Student: A phenylalanine on one of the target's helices lies between two helices of our 66-residue minibinder. The target is a YybH family protein from Rhodobacterales, possibly just one domain of it.

Target sequence: MKLMTTLATAFLLSPLASFADGHQAELEAELLAFNDRFNAYAEAHDVDGIVSLYGEESLWIAPKTPPAPAPVLARQTFSFLVANEGSISHTVDHLTISDDGTQAVMIGDAIVLVEKAGLDFTGTYLFVLEKEGDTWEIVADMFNQHVEE

Starting binder: SPLAQILFFLWIYLLRLDDPDDEDEAREIIYKEIRDNYDLDDEEYEKIQKLIDTIFDFLKEYKKSN

A model of the two together, with the target as the first chain:
Amino acid sequence: MKLMTTLATAFLLSPLASFADGHQAELEAELLAFNDRFNAYAEAHDVDGIVSLYGEESLWIAPKTPPAPAPVLARQTFSFLVANEGSISHTVDHLTISDDGTQAVMIGDAIVLVEKAGLDFTGTYLFVLEKEGDTWEIVADMFNQHVEE
Amino acid sequence: SPLAQILFFLWIYLLRLDDPDDEDEAREIIYKEIRDNYDLDDEEYEKIQKLIDTIFDFLKEYKKSN
Repeated sequence: MKLMTTLATAFLLSPLASFADGHQAELEAELLAFNDRFNAYAEAHDVDGIVSLYGEESLWIAPKTPPAPAPVLARQTFSFLVANEGSISHTVDHLTISDDGTQAVMIGDAIVLVEKAGLDFTGTYLFVLEKEGDTWEIVADMFNQHVEE
Repeated sequence: SPLAQILFFLWIYLLRLDDPDDEDEAREIIYKEIRDNYDLDDEEYEKIQKLIDTIFDFLKEYKKSN
């Protein structure tokens, strides 16, 4: 009884823990690749590419405003950057994935420069992402601006 | 310096506006709000004016295409 219980417990816990760690690492790699695509679209000035990362019902949450439709606001915001020779890039500083691998929170710096318009700032972005089939999409985009030092 | 915060909020809020019927009226409202809440010098106001100009010029063209 103790020996069989110990062996069964050890086998069940060890394979499940190892499988969960491997799946977690795979999902982390997918989400880091998602950020690479965001930055590549931004560098290429590919507004359609950037907007395609947002879910159709996704939310844009700017400071002191209620949530609004992100596909519309993302297109408008990134079109402004492209029209004015601006740049944006994202880092990934924190990444949390749900136990079932269907949701994630991605947090990092958003670094924005539009020299012509006098915009030069760093802020924090927060993405809530959902996995639809084999692809990740943004379902909420919340951001702020860092205070001047 | 409050300038960076002002520029950020102008960028975030003004891009959401439909092209206003009276651009001068919109500017007067913005400048009154800034004057009422901040003590800025002429150079800082020039940077604000430049951003507002850039945003309104963008919105005029963006509305034509969309």

Tutor: That is the target's F80, met by binder helices 1 and 3. All structures and outcomes here come from computation, not experiment. Each round is compared with the baseline, the best design so far. Swaps are always in the binder, and the partners they touch belong to the target.

Student: The first round makes Q5N, W11M and I12F in helix 1. Q5 grazes Q145, I12 touches F143, and W11 fills a pocket of T77, F80, L81, V112, L119 and F121.

Tutor: These swaps are predicted to weaken binding. N5 hydrogen-bonds to Q145 and F12 adds W60, but M11 loses T77, L81 and V112. A flexible methionine may fill that pocket less well than a ring.

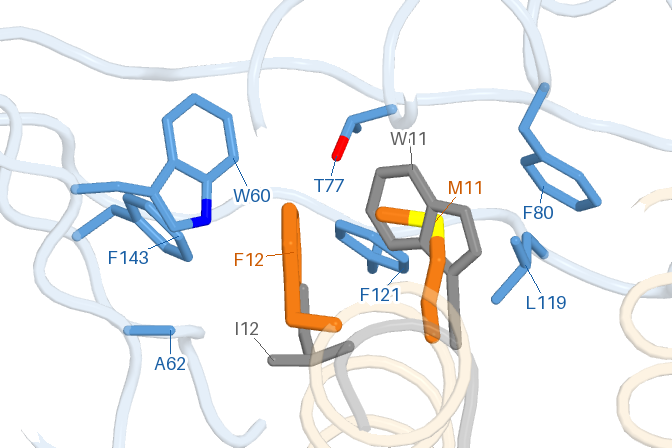
W11M and I12F near target W60, F80 and F143, with old side chains gray, new ones orange and target residues blue. Only one of the repeated predictions is pictured each time, with dashes for its possible hydrogen bonds; only those that persist from model to model count as bonds in the text.

Student: What about S1G, I55K and F58I? S1 brushes E148, I55 rests on F80, and F58 covers S79, F80 and A83.

Tutor: Predicted binding diminishes sharply, and the binder cannot be placed reliably. Putting a charge beside F80 while removing a neighboring ring plausibly spoils this hydrophobic patch.

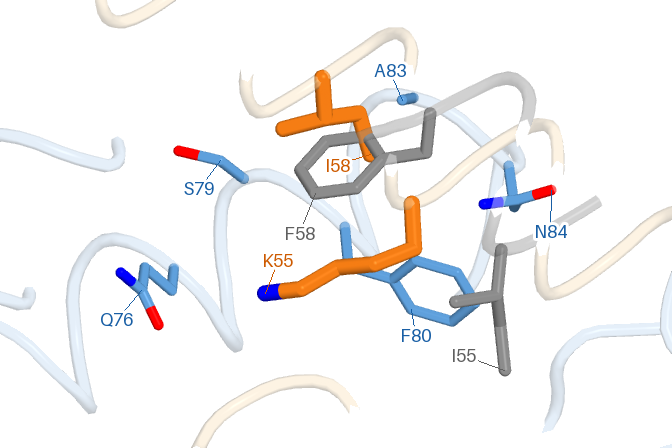
F58I and I55K beside target S79, F80 and A83.

Student: Next are L15M, T54V and Y62F. L15 touches F80 and bonds through its backbone to Q76. T54 meets F80 and A117, and Y62 lies along Q76 and S79.

Tutor: This set is predicted to boost binding and becomes the baseline. The earlier contacts at these positions persist, while M15 also leans on Q76 and F62 reaches R75. Shedding hydroxyls at 54 and 62 may make burial cheaper, though no swap can be credited alone.

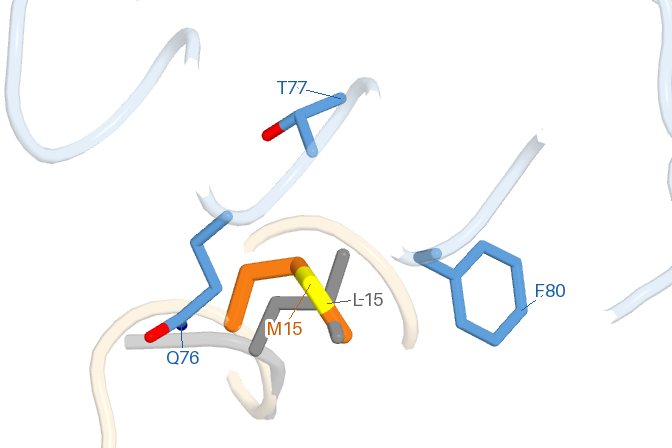
L15M beside target Q76, T77 and F80.

Student: How do F8S, W11I and K63T fare? F8 sits among P63, F121, F143 and Q145, W11 occupies its pocket, and the binder's K63 hydrogen-bonds to Q76.

Tutor: They are expected to hurt badly, leaving no dependable model of the complex. Replacing both rings with smaller side chains probably hollows out the contact under helix 1.

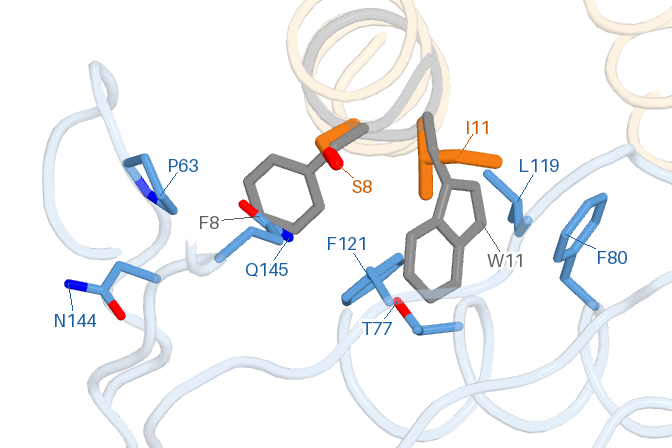
W11I and F8S near target P63, F80, L119 and F121.

Student: Consider R16V, V54T and K63Q. R16 hydrogen-bonds to T65 and the backbone of P66, V54 touches F80 and A117, and K63 bonds to Q76.

Tutor: The prediction is much weaker binding, with the binder's position uncertain. Valine is short and nonpolar, perhaps a poor match for the target's T65 loop, and threonine returns a hydroxyl to the F80 patch.

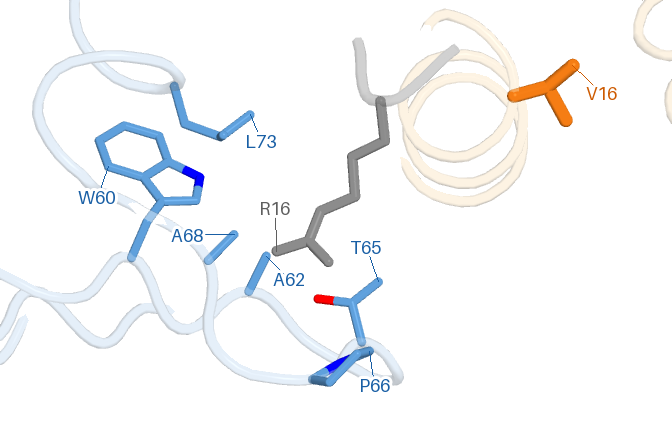
R16V, overlaid on the earlier design's pose, near target T65, P66 and L73.

Student: And F8L, M15L and K63Y? F8 lies between P63, F121, F143 and Q145, M15 meets Q76 and F80, and K63 has its Q76 bond.

Tutor: Together they are predicted to diminish binding greatly. Y63 keeps the bond and L15 touches T77 and F80, but L8 loses P63 and F143. The starting design also has leucine at 15, so I suspect the missing ring at 8.

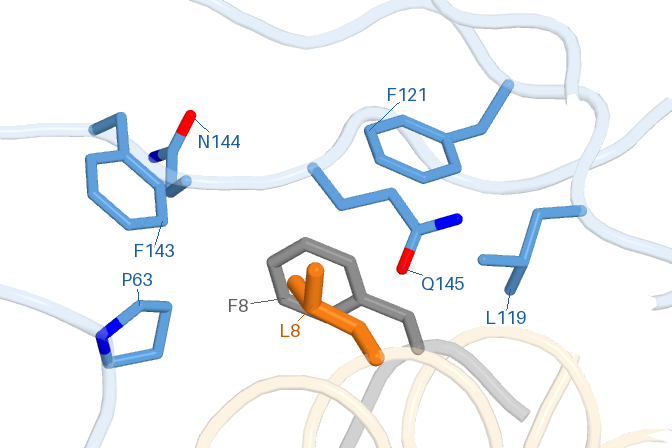
F8L among target P63, F121, F143 and Q145.

Student: Helix 3 takes K50A, L51F and F62M. K50 only skims K116, L51 touches A117 and L119, and F62 spans R75, Q76 and S79.

Tutor: That is expected to hurt. A50 has no lasting partner and F51 gains F80, but M62 retains only S79, and K63's bond to Q76 disappears. A flat ring probably covers this stretch of target helix better.

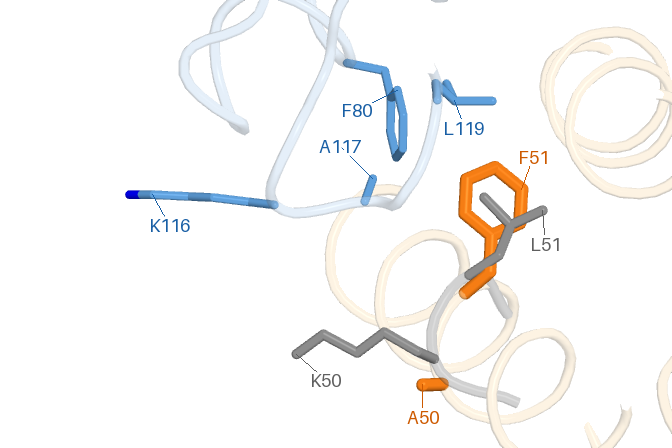
L51F and K50A near target F80, K116, A117 and L119.

Student: Now Q5M, L7E and K50Y. Q5 rests on V147, L7 is just within reach of G118 and L119, and K50 of K116.

Tutor: Binding is predicted to weaken markedly, even though Y50 hydrogen-bonds to the backbone of K116. M5 gives up V147, while E7 stays at the fringe. A charge near greasy L119 could be costly, but the contacts don't explain so large a drop.

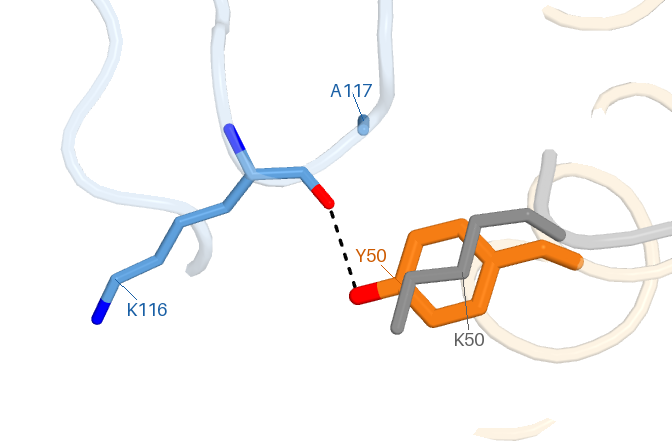
K50Y beside target K116 and A117.

Student: What of A4E, F9G and W11F? A4's backbone bonds to Q145, F9 touches K64, and W11 reaches through its pocket to L81, V112 and F121.

Tutor: Predicted binding is about unchanged, so the baseline stays. E4 keeps the backbone bond, G9 loses K64, and F11 touches only T77, F80 and L119. The smaller ring seems sufficient, unless the swaps offset one another.

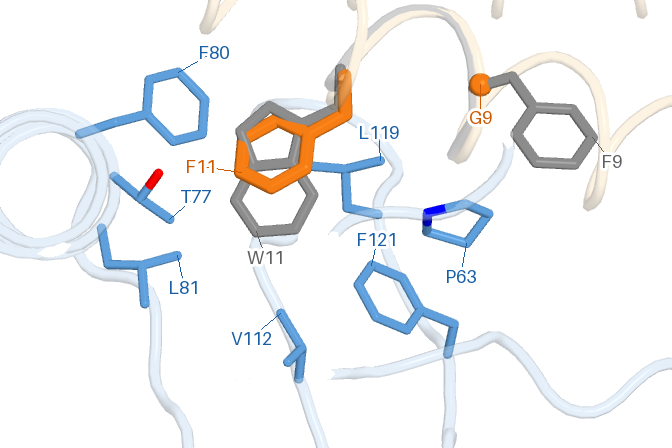
W11F and F9G near target P63, T77, F80 and L119.

Student: Then come M15F, F58I and L59A. M15 meets Q76 and F80, F58 now covers Q76, S79, F80 and A83, and L59 grazes Q76.

Tutor: These are expected to hurt severely, and no trustworthy arrangement emerges. A rigid ring at 15 may crowd F80, while branched isoleucine at 58 probably cannot cover the same surface as phenylalanine.

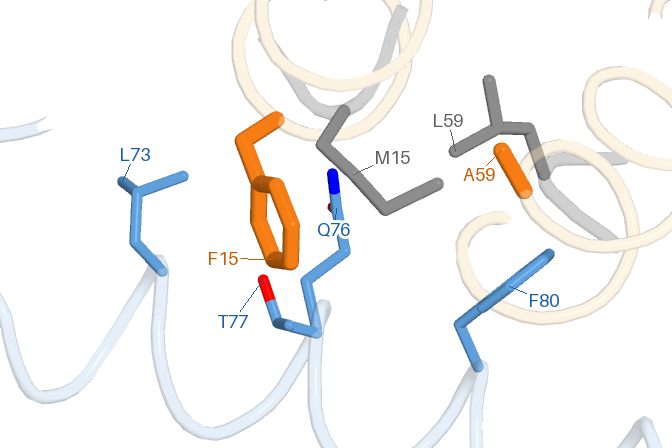
M15F and L59A, overlaid on the earlier design's pose, near target Q76, T77 and F80.

Student: Suppose we enlarge side chains with K50R, F58W and K63R. K50 skims K116, F58 stretches from Q76 to A83, and K63 bonds to Q76.

Tutor: The combination is predicted to diminish binding. R50 remains marginal, W58 keeps Q76, S79 and F80 but loses A83, and R63 merely brushes Q76. The bulkier ring may fit less snugly, though the lost hydrogen bond could matter too.

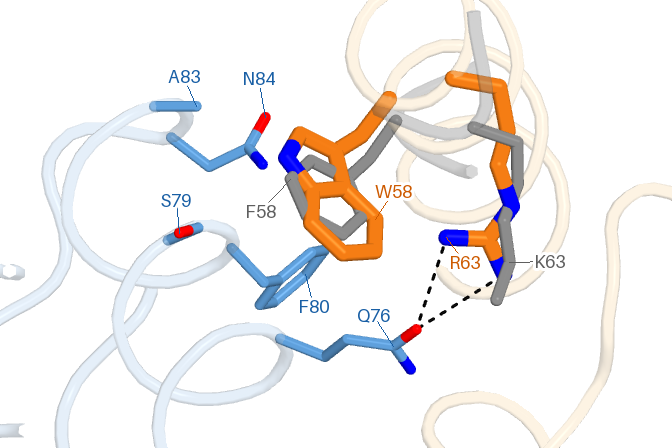
F58W and K63R near target Q76, S79, F80 and A83.

Student: Where do M15A, R16L and L51A lead? M15 lies against Q76 and F80, R16 bonds to T65 and P66, and L51 touches A117 and L119.

Tutor: To far weaker predicted binding, without a credible docking. The alanines likely leave hydrophobic gaps under both helices, and leucine offers nothing polar to the T65 loop.

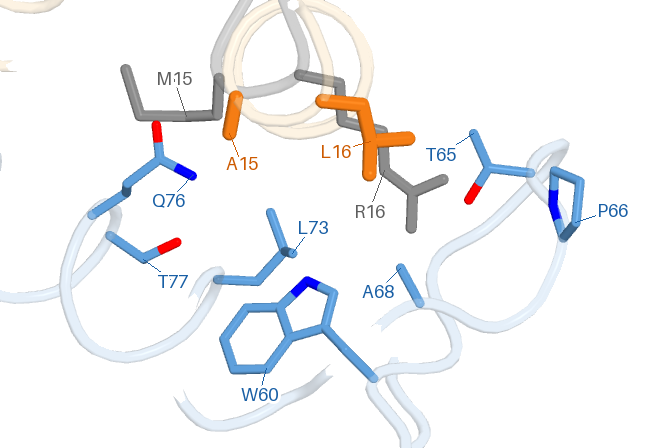
R16L and M15A near target T65, P66, L73 and Q76.

Student: Take L51V, F58L and F62L, all hydrophobic. L51 meets A117 and L119, while F58 and F62 line the target helix from R75 to A83.

Tutor: They are predicted to weaken binding substantially, and the placement becomes unreliable. Every side chain shrinks and both rings go, which suggests that shape and reach matter as well as hydrophobicity.

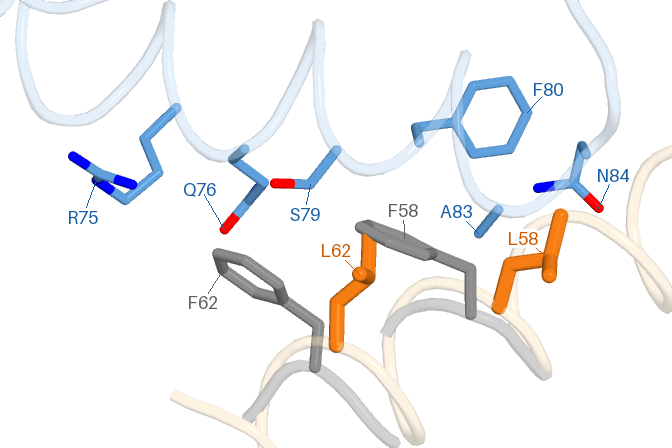
F58L and F62L, overlaid on the earlier design's pose, along target R75, Q76, S79 and F80.

Student: How about V54I, F58M and K63R? V54 touches F80 and A117, F58 lies across Q76, S79, F80 and A83, and K63 bonds to Q76.

Tutor: Expect them to hurt considerably, as the model finds no convincing fit. Every replacement of F58 so far belongs to a losing design. That suggests phenylalanine suits the spot, although it is never changed alone.

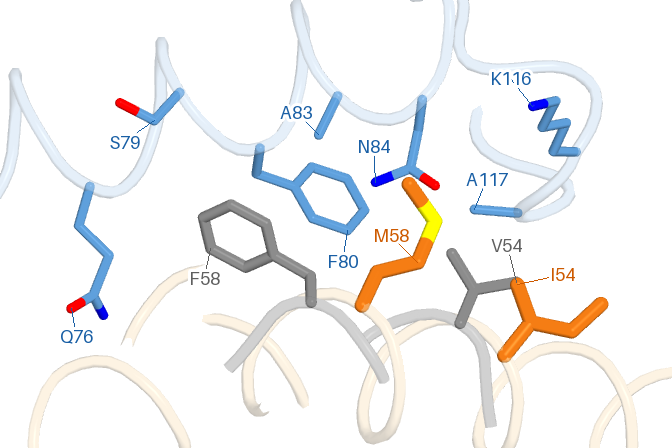
F58M and V54I, overlaid on the earlier design's pose, near target F80, A83 and A117.

Student: This round has A4R, M15E and R16V. A4 bonds through its backbone to Q145, M15 sits on Q76 and F80, and R16 holds T65 and P66.

Tutor: Predicted binding diminishes steeply, and where the binder sits is unclear. Glutamate at 15 would bury a charge against F80, a plausible cause, though the valine at 16 or the bulky arginine at 4 may contribute.

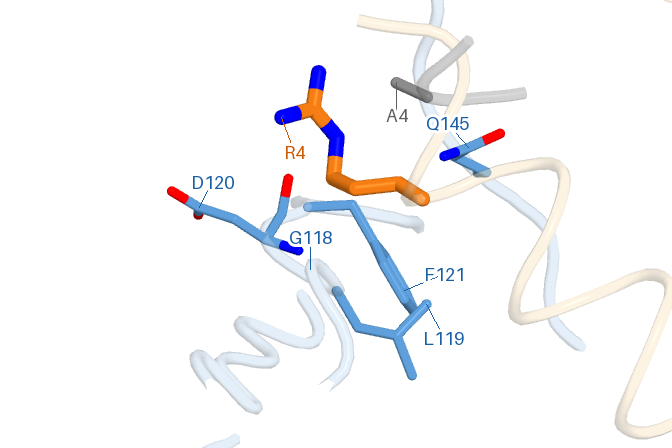
A4R, overlaid on the earlier design's pose, near target L119, F121 and Q145.

Student: What happens with W11F, R16H and D21Y? W11 fills the pocket beside F80, R16 bonds to T65 and P66, and D21, in a binder loop, has no regular partner.

Tutor: This trio is predicted to strengthen binding and becomes the baseline. F11 touches T77, F80 and L119, H16 trades the hydrogen bonds for packing against T65 and L73, and L59 settles onto Q76. Y21 stays off the target. Since W11F appears earlier in a neutral round, histidine may be helping, as a polar ring that fits where valine and leucine seemingly don't. An indirect effect of Y21 is also possible.

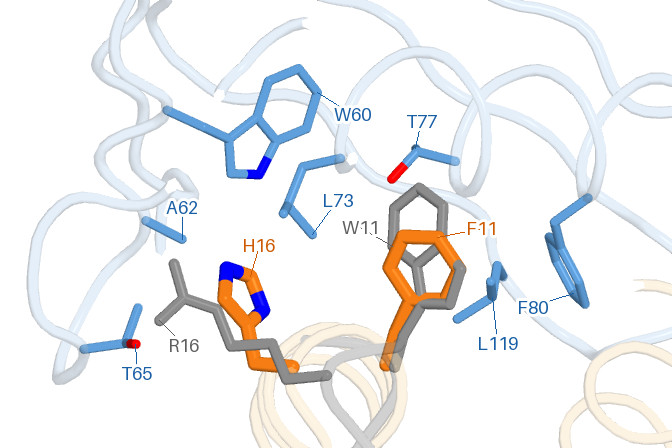
W11F and R16H near target T65, L73, T77, F80 and L119.

Student: And S1D, A4L and F62S? S1 grazes E149, A4 has its backbone bond to Q145, and F62 covers R75, Q76 and S79.

Tutor: Those are expected to hurt a great deal. D1 brushes E148 and L4 keeps the bond, but S62 has no stable contact, and Q5 loses V147. Uncovering the target helix at position 62 is the likeliest cost.

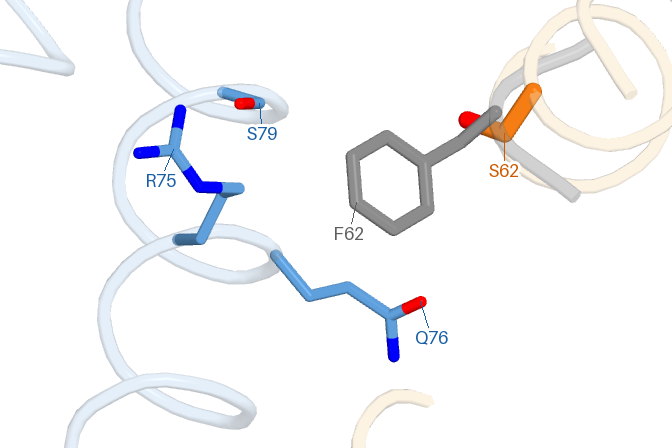
F62S beside target R75, Q76 and S79.

Student: Which design comes out best overall?

Tutor: The one carrying L15M, T54V and Y62F plus W11F, R16H and D21Y. Its interface is modelled with confidence, and it is predicted to bind more strongly than the start.

Final binder: SPLAQILFFLFIYLMHLDDPYDEDEAREIIYKEIRDNYDLDDEEYEKIQKLIDVIFDFLKEFKKSN

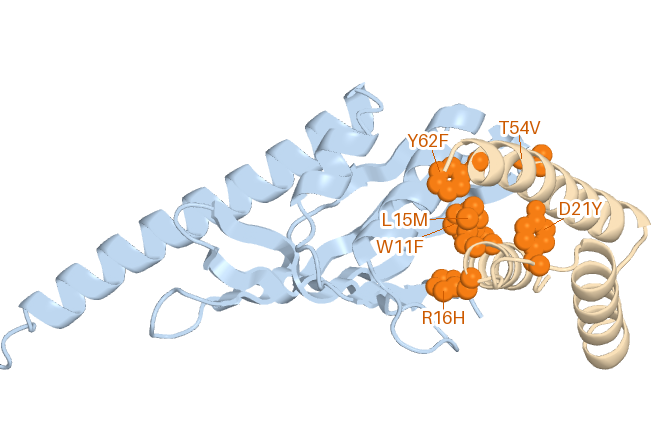
The whole final complex, with the target pale blue, the binder pale orange and side chains that differ from the start as orange spheres.

Student: So what does this target want from a binder?

Tutor: The predictions favor a hydrophobic collar around the target's F80, formed by binder F11, M15, V54, I55 and F58. On helix 1, they favor phenylalanine at 8 against P63, F121 and F143, an aromatic ring at 11, flexible methionine at 15, and histidine at 16 beside T65 and L73. On helix 3, they favor leucine at 51 against A117 and L119, and phenylalanines at 58 and 62 along the target helix.

They disfavor charges next to F80, smaller or non-aromatic replacements at 8, 58 and 62, tryptophan at 58, and valine or leucine at 16. A new hydrogen bond at the rim does not by itself make a better design. Because the swaps come in groups, each preference is an inference, and the best supported is to keep the nonpolar center snugly filled.